Nanobody design against a DUF370 domain-containing protein

A glutamine on one helix of the target, a DUF370 domain-containing protein from a Clostridiales bacterium, lies within reach of both CDR1 and CDR3 of the starting nanobody. Its amide can donate and accept hydrogen bonds. Every structure here is predicted and every statement about binding is inferred from those structures, with nothing measured.

Target sequence: MFLHAGNNVSVRKKDIVGIFDLDSASLVKTTRSFLTIAQQEGRVVNISAELPKSFIVTECKQGVTVYISPISAATLAERSKEMYVESK

Starting nanobody: EVQLQASGGGFVQPGGSLRLSCAASGSTISNLSMGWFRQAPGKEREFVSAIDSGPNGYSYYADSVKGRFTISRDNSKNTVYLQMNSLRAEDTATYYCAPTLGGVNLLGADYWGQGTQVTVSS

A model of the two together, with the target as the first chain:
């Protein structure tokens, strides 16, 4: 089962660690540090030319990947039905 | 630890152009999305533009500047630019650069630096 994260990008629901609102989650210093490190390590996937609203953290055998989505965290969480939004 | 220096501001009449530069030192920014923000007197800081890293990078613009401003980067110089055309009085502000995702400053509110002043006056 896949979650459509915008444009032509889909992610496996089983790999989803969490779905986060970009504006609110970025208020937390540890979250900003995590995102910065993920960018520096090439683990961020930008989905669309539209201004991002959310990010999706995934984890699999190959490691952690962060998808930056123009779709709101609330909408993505609703689409997944099996994921809940974790505040940080 | 990255250090960012914004420059290129000045006084310009309406309809004029300026090019801002954001030079980084202490760390490479080639893998980072970078953005411009501005703060006018009596207003909160607002997002202006951002540019993603990587070969498929996107550029983003606030609605108020679309079609007039162009963001670019030169990774060989560790620098990001903002070309501002068709300037208006409402573009008057101090402009700041920072590593971003979307409209979010990844360094946090404490790491804006000095900025560069842009004044558009008739």

Residues are numbered sequentially along each chain, without an antibody numbering scheme. The glutamine is target Q39, which hydrogen-bonds to nanobody S33 and T100. Nearby, CDR1 rests on target Q40, while CDR3 reaches target L22, S26, L35 and I68. Nanobody F47, D52, Y58 and Y60 cover the target stretch from N46 to P52. All mutations below are in the nanobody. Each design is built on and compared with the best so far, called the reference, which is initially the starting nanobody.

Design 1. Y58R in CDR2, with G102R and L106F in CDR3, makes predicted binding far weaker. In the reference, Y58 lies along target N46 to A49, G102 sits at the edge of target L22, L51 and P52, and L106 rests on target L35. The mutant has no reliable modelled pose. Losing the flat ring, placing a charge near hydrophobic residues or enlarging the leucine could each be responsible.

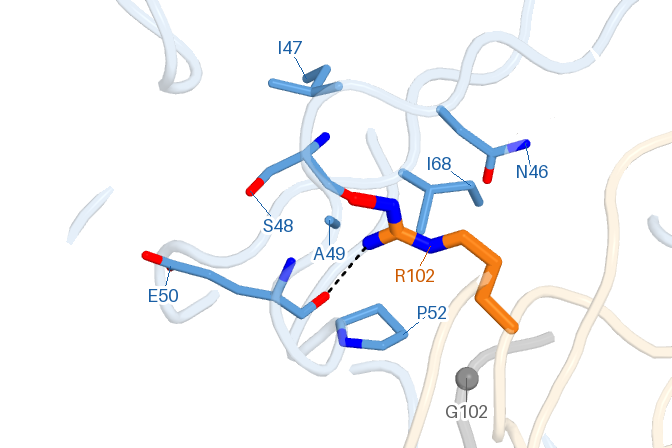
G102R near target N46 to E50, P52 and I68, with the old side chain in gray, the new one in orange and target residues in blue. The close-ups each come from a single predicted structure, whose polar contacts are dashed; the text counts only contacts that most of the models share.

Design 2. N31A in CDR1 leaves predicted affinity about the same. The asparagine hydrogen-bonds to the backbone of target Q40 and packs against that residue, whereas alanine keeps only the packing. The bond seems to be worth little, perhaps because water can replace it. The reference is unchanged.

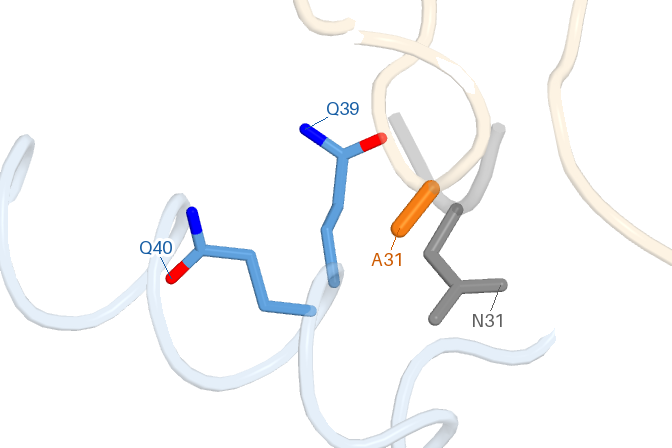
N31A beside target Q39 and Q40.

Design 3. Combining N31R and L32Q in CDR1 with N105S in CDR3 is predicted to improve binding. R31 stays against target Q40, though without the hydrogen bond. Q32 trades leucine's packing on Q40 for light contact with target T36, Q39 and Q40, a polar surface that plausibly suits an amide. Position 105 grazes target R32 both before and after. Elsewhere, nanobody L101 shifts from target L22 toward V44, and L106 gains target T36. No single mutation can be credited, and all three enter the new reference.

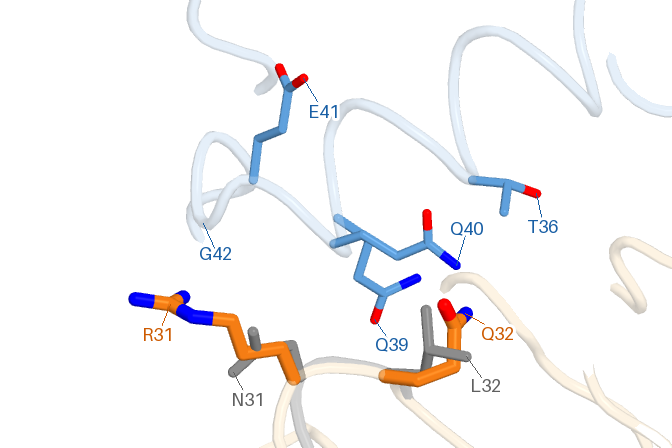
N31R and L32Q with target T36 and Q39 to G42.

Design 4. With R31N, which restores the original asparagine, predicted binding is essentially unchanged. Arginine's packing on target Q40 gives way to marginal contact with Q39 and Q40. This suggests that the gain in design 3 does not depend on the arginine, although the reference keeps it.

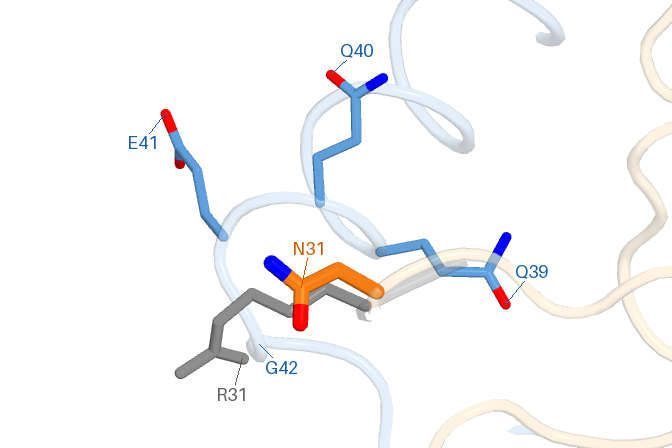
R31N next to target Q39 to G42.

Design 5. L107P in CDR3 is expected to hurt. Leucine and proline both merely brush target R32, so the contacts do not explain the loss. Proline restricts the backbone and has no amide hydrogen, which might disturb the loop that carries the neighboring L106.

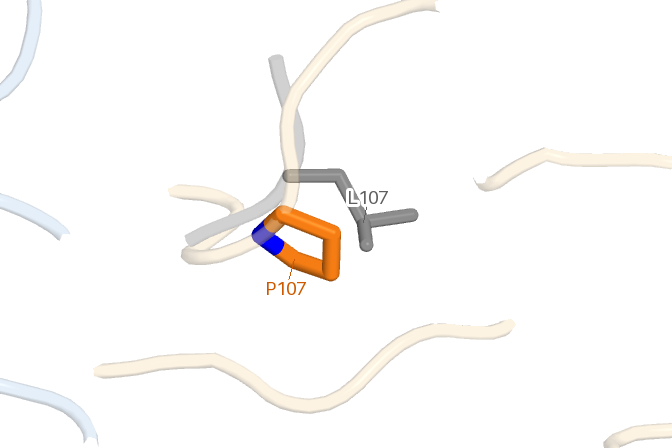
L107P, with no target residue near enough to be drawn.

Design 6. For L101A, also in CDR3, predicted affinity is higher. The leucine presses on target L35, V44 and I68, while alanine only skims L22, L35, Q39 and I68. Giving up hydrophobic contact is usually costly, but here nanobody Y58 gains a hydrogen bond to the backbone of target I47, and L106 gains packing on target R32. The smaller side chain may let the rest of the nanobody settle more closely. This design becomes the reference.

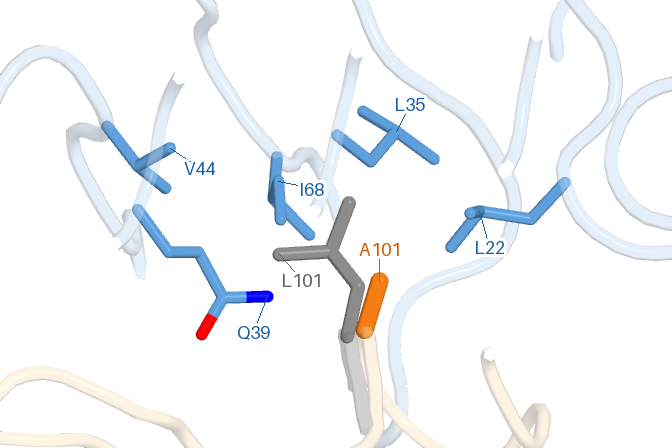
L101A among target L22, L35, Q39, V44 and I68.

Design 7. R31A makes no appreciable difference to predicted binding. In the current reference, R31 both packs on target Q40 and hydrogen-bonds to its backbone, while alanine makes only glancing contact with Q39 and Q40. As in design 2, a hydrogen bond from this position appears dispensable. R31 stays.

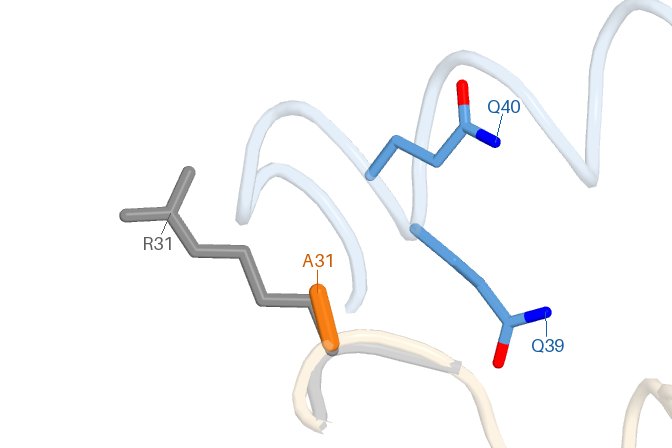
R31A alongside target Q39 and Q40.

Design 8. The CDR3 mutant V104G is expected to be a much weaker binder. Valine sits against target L22, D23 and S26, and glycine holds no lasting contact. Nanobody S105 moves onto L22 and hydrogen-bonds to D23, and L107 moves onto target R32, but L106 loses its packing on target R32, L35 and T36. The branched valine therefore seems both to cover its own patch and to hold the loop in position.

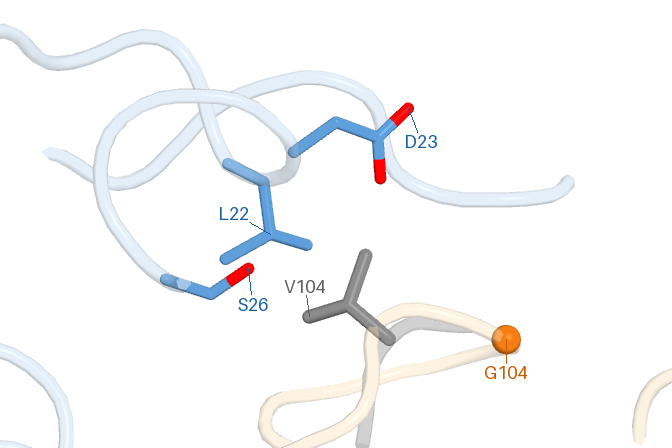
V104G facing target L22, D23 and S26.

Design 9. D52T in CDR2 is expected to help. The aspartate packs on target N46 and hydrogen-bonds to it, while threonine keeps the packing alone. The backbone hydrogen bond from nanobody S33 to target Q39 also disappears, so the contacts do not account for the gain. One possibility is that a neutral side chain costs less than a carboxylate to remove from water. T52 is carried into the new reference.

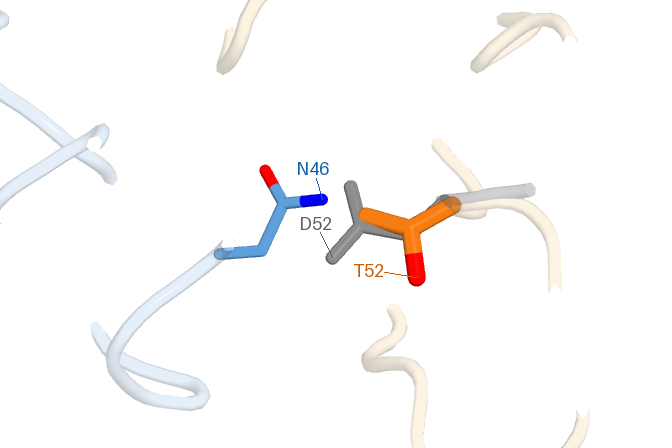
D52T against target N46.

Design 10. With T100R in CDR3, predicted affinity is far lower. T100 hydrogen-bonds to target Q39 through its backbone, which arginine could do in principle, yet the mutant cannot be placed on the target with confidence. The long, charged side chain may not fit, or the loop may need threonine to keep its shape.

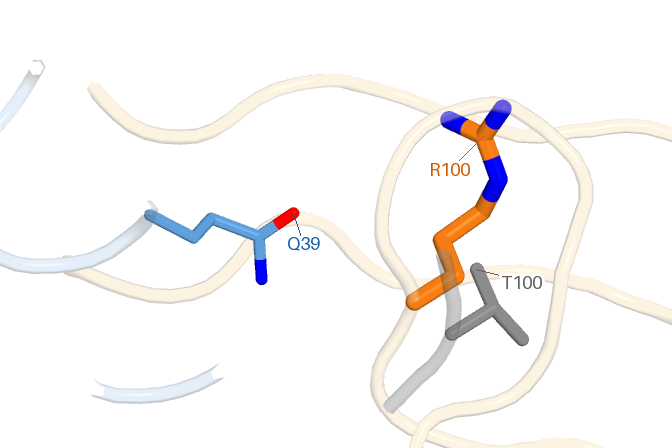
T100R near target Q39.

Design 11. S59F in CDR2 is predicted to impair binding severely. Serine only grazes target A49, and phenylalanine finds no stable contact. Other changes appear at a distance: nanobody R31 and Q32 lose their hydrogen bonds to the backbone of target Q40 and T36, and V104 leaves target D23. New packing of A101 on target L35 and L107 on target R32 does not compensate. A bulky ring between Y58 and Y60 may alter how the whole nanobody sits.

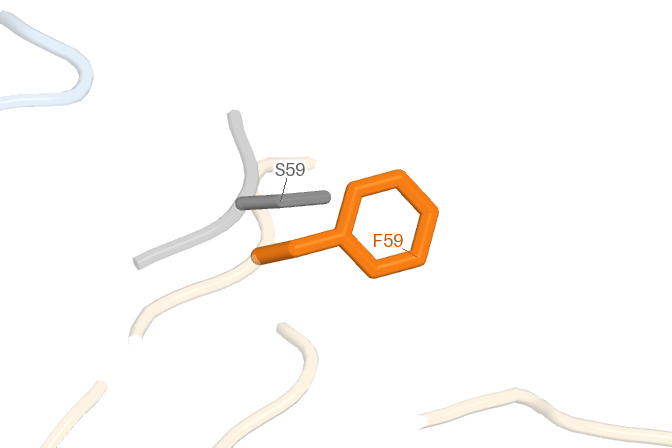
S59F, with no target residue within drawing range.

Design 12. R31L in CDR1, together with T100N and V104H in CDR3, gives far weaker predicted binding. The mutated positions normally engage target Q40, Q39 and the L22, D23 and S26 patch, respectively, and no dependable pose emerges to show what replaces those contacts. Earlier designs make positions 100 and 104 likelier culprits than the tolerant position 31, but the effects cannot be separated here.

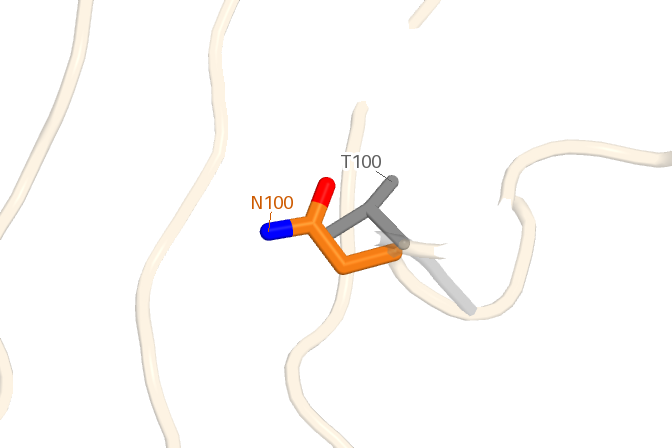
T100N, with the mutant laid onto the reference pose and no target residue close enough to be drawn.

Design 13. L106N in CDR3 is expected to hurt badly. Leucine lies across target R32, L35 and T36, while asparagine makes only faint contact with S26 and R32. Nanobody L107 takes over packing on R32 and L35, but V104 loses target L22 and S26. The polar amide is probably a poor partner for the nonpolar parts of this helix face, and the loop appears to rearrange.

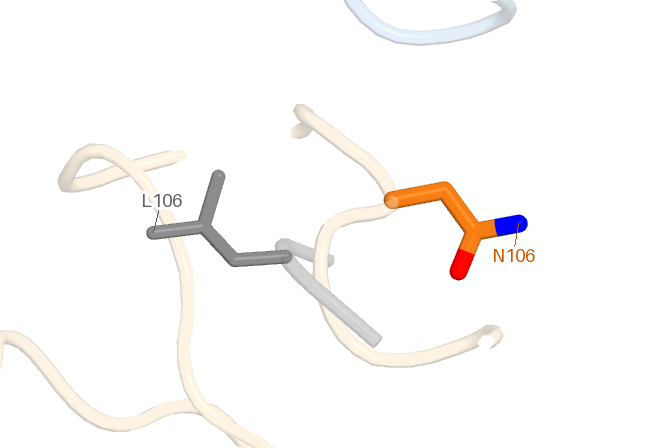
L106N, with the reference nanobody laid onto the new pose and no target residue near enough to appear.

Design 14. When R31N and Q32L in CDR1 are joined by S105F in CDR3, predicted affinity is much lower. N31 loses the hydrogen bond to the backbone of target Q40. Nanobody Q32 bonds to target Q39 and the backbone of T36, whereas L32 can only pack on Q39 and Q40. F105 gives up serine's light touch on target R32, and its neighbors suffer: V104 leaves target L22 and D23, and L106 leaves target R32. Crowding by phenylalanine is a plausible cause, though S105F is not tested alone.

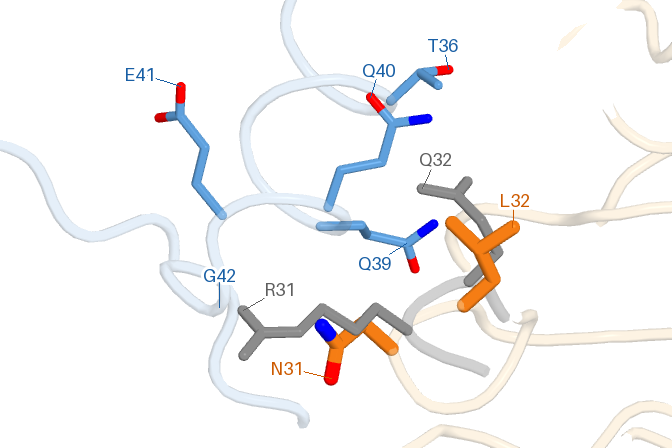
Q32L and R31N with target T36 and Q39 to G42.

Design 15. L106G is expected to give a far weaker binder. Leucine's packing on target R32, L35 and T36 is gone, and glycine just brushes S26. Nanobody V104 also loses its hold on target L22, D23 and S26. Read with designs 8 and 13, this suggests that V104 and L106 support each other, since replacing one can dislodge the other.

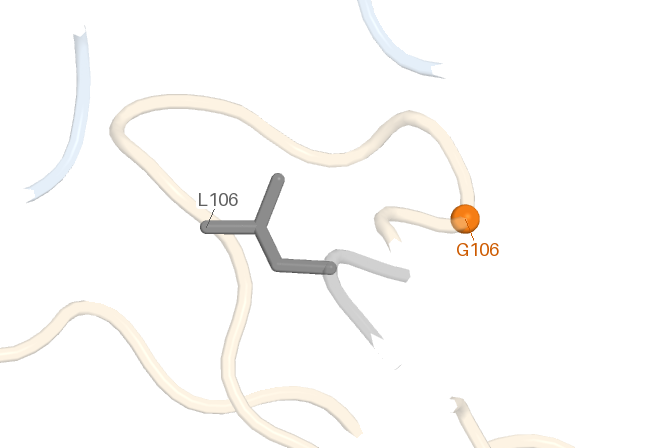
L106G, with the reference nanobody superposed on the new pose and no target residue close enough to show.

Design 16. Q32L on its own leaves predicted binding about level with the reference, which is retained. Leucine keeps the packing on target Q40 but cannot form glutamine's hydrogen bonds to T36 and Q39. Nanobody S33 regains its backbone bond to Q39, perhaps offsetting the loss. R31N and Q32L are thus each tolerated singly, which strengthens the suspicion of S105F in design 14 without excluding a combined effect.

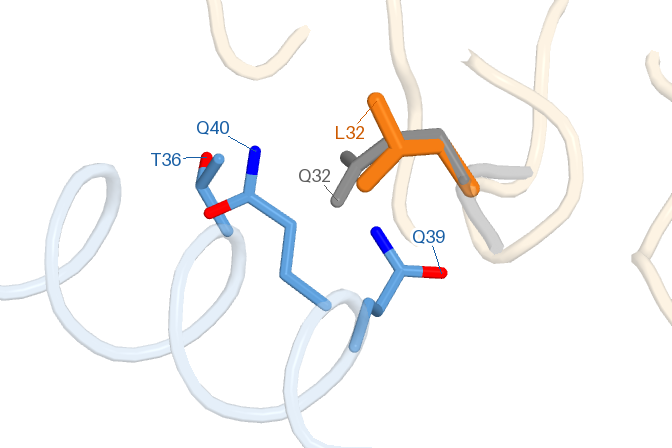
Q32L beside target T36, Q39 and Q40.

Design 17. The combination of R31L and S33T in CDR1 with L107K in CDR3 is predicted to impair binding. L31 loses the hydrogen bond to target Q40 and only skims Q39, Q40 and G42. T33 preserves serine's hydrogen bond to Q39, and K107, like leucine, grazes target R32. Lysine near arginine could be repulsive, or threonine's extra methyl could crowd its surroundings, but the contacts single out no cause.

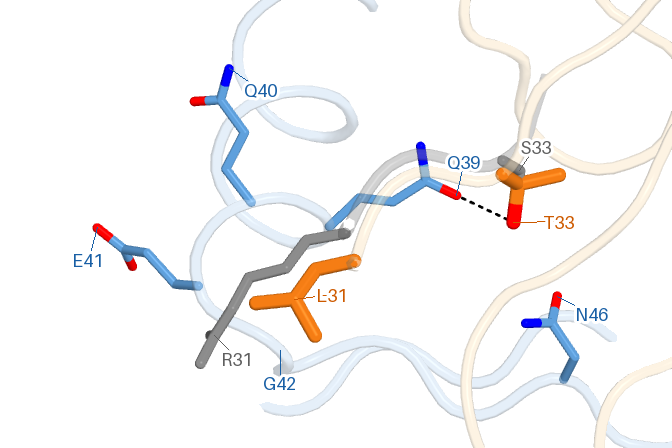
R31L and S33T near target Q39 to G42 and N46.

Design 18. For V104H in CDR3, predicted binding is weaker. Histidine keeps valine's packing on target L22, D23 and S26 and adds hydrogen bonds to D23 and S26, so the contacts alone would suggest a gain. The new bonds may not repay the cost of stripping water from polar groups, or the ring may fit less well. Glycine and histidine both fall short, which points to a compact nonpolar side chain here.

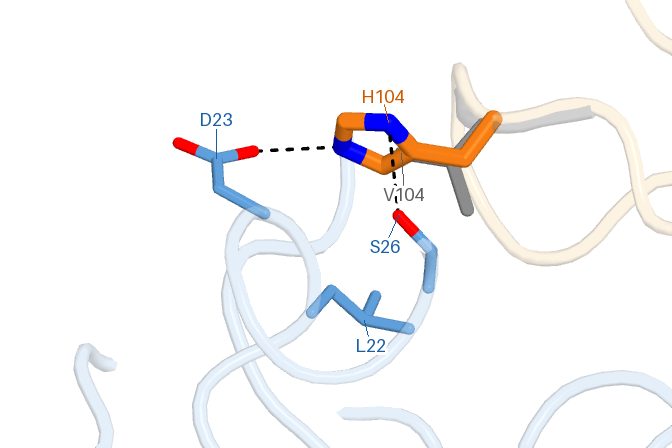
V104H against target L22, D23 and S26.

The best design overall is design 9, which carries N31R, L32Q, D52T, L101A and N105S. Its interface is modelled with confidence, and its predicted binding is far stronger than that of the starting nanobody.

Final nanobody: EVQLQASGGGFVQPGGSLRLSCAASGSTISRQSMGWFRQAPGKEREFVSAITSGPNGYSYYADSVKGRFTISRDNSKNTVYLQMNSLRAEDTATYYCAPTAGGVSLLGADYWGQGTQVTVSS

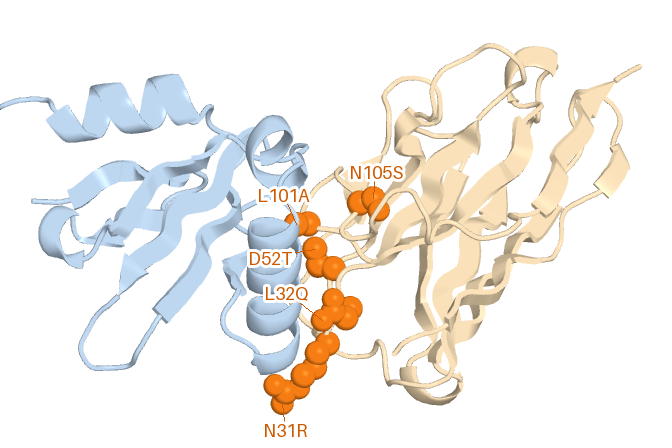
The final complex, with the target in pale blue, the nanobody in pale orange and the side chains that differ from the start as orange spheres.

Against this target, the predictions favor a CDR3 with two hydrophobic anchors: a compact valine at 104 on target L22, D23 and S26, and a leucine at 106 on target R32, L35 and T36. They also favor alanine over leucine at 101, and threonine over aspartate at 52, opposite target N46. Target Q39 is held by the hydroxyl-bearing S33 and the backbone of T100, where threonine is best kept. Nanobody Y58, Y60 and F47 supply aromatic cover from target N46 to P52, with the tyrosines bonding to the target backbone, although none of these is tested alone. Positions 31 and 32, beside target Q40, accept both polar and nonpolar side chains.

The predictions disfavor glycine at either anchor, histidine at 104, asparagine at 106, arginine at 100 and proline at 107. They also argue against a bulky ring at 59 and, less certainly, at 105, even though the serines there scarcely reach the target. Gaining or losing an individual hydrogen bond is a poor guide to predicted affinity at this site, where keeping the CDR3 anchors seated appears to matter more.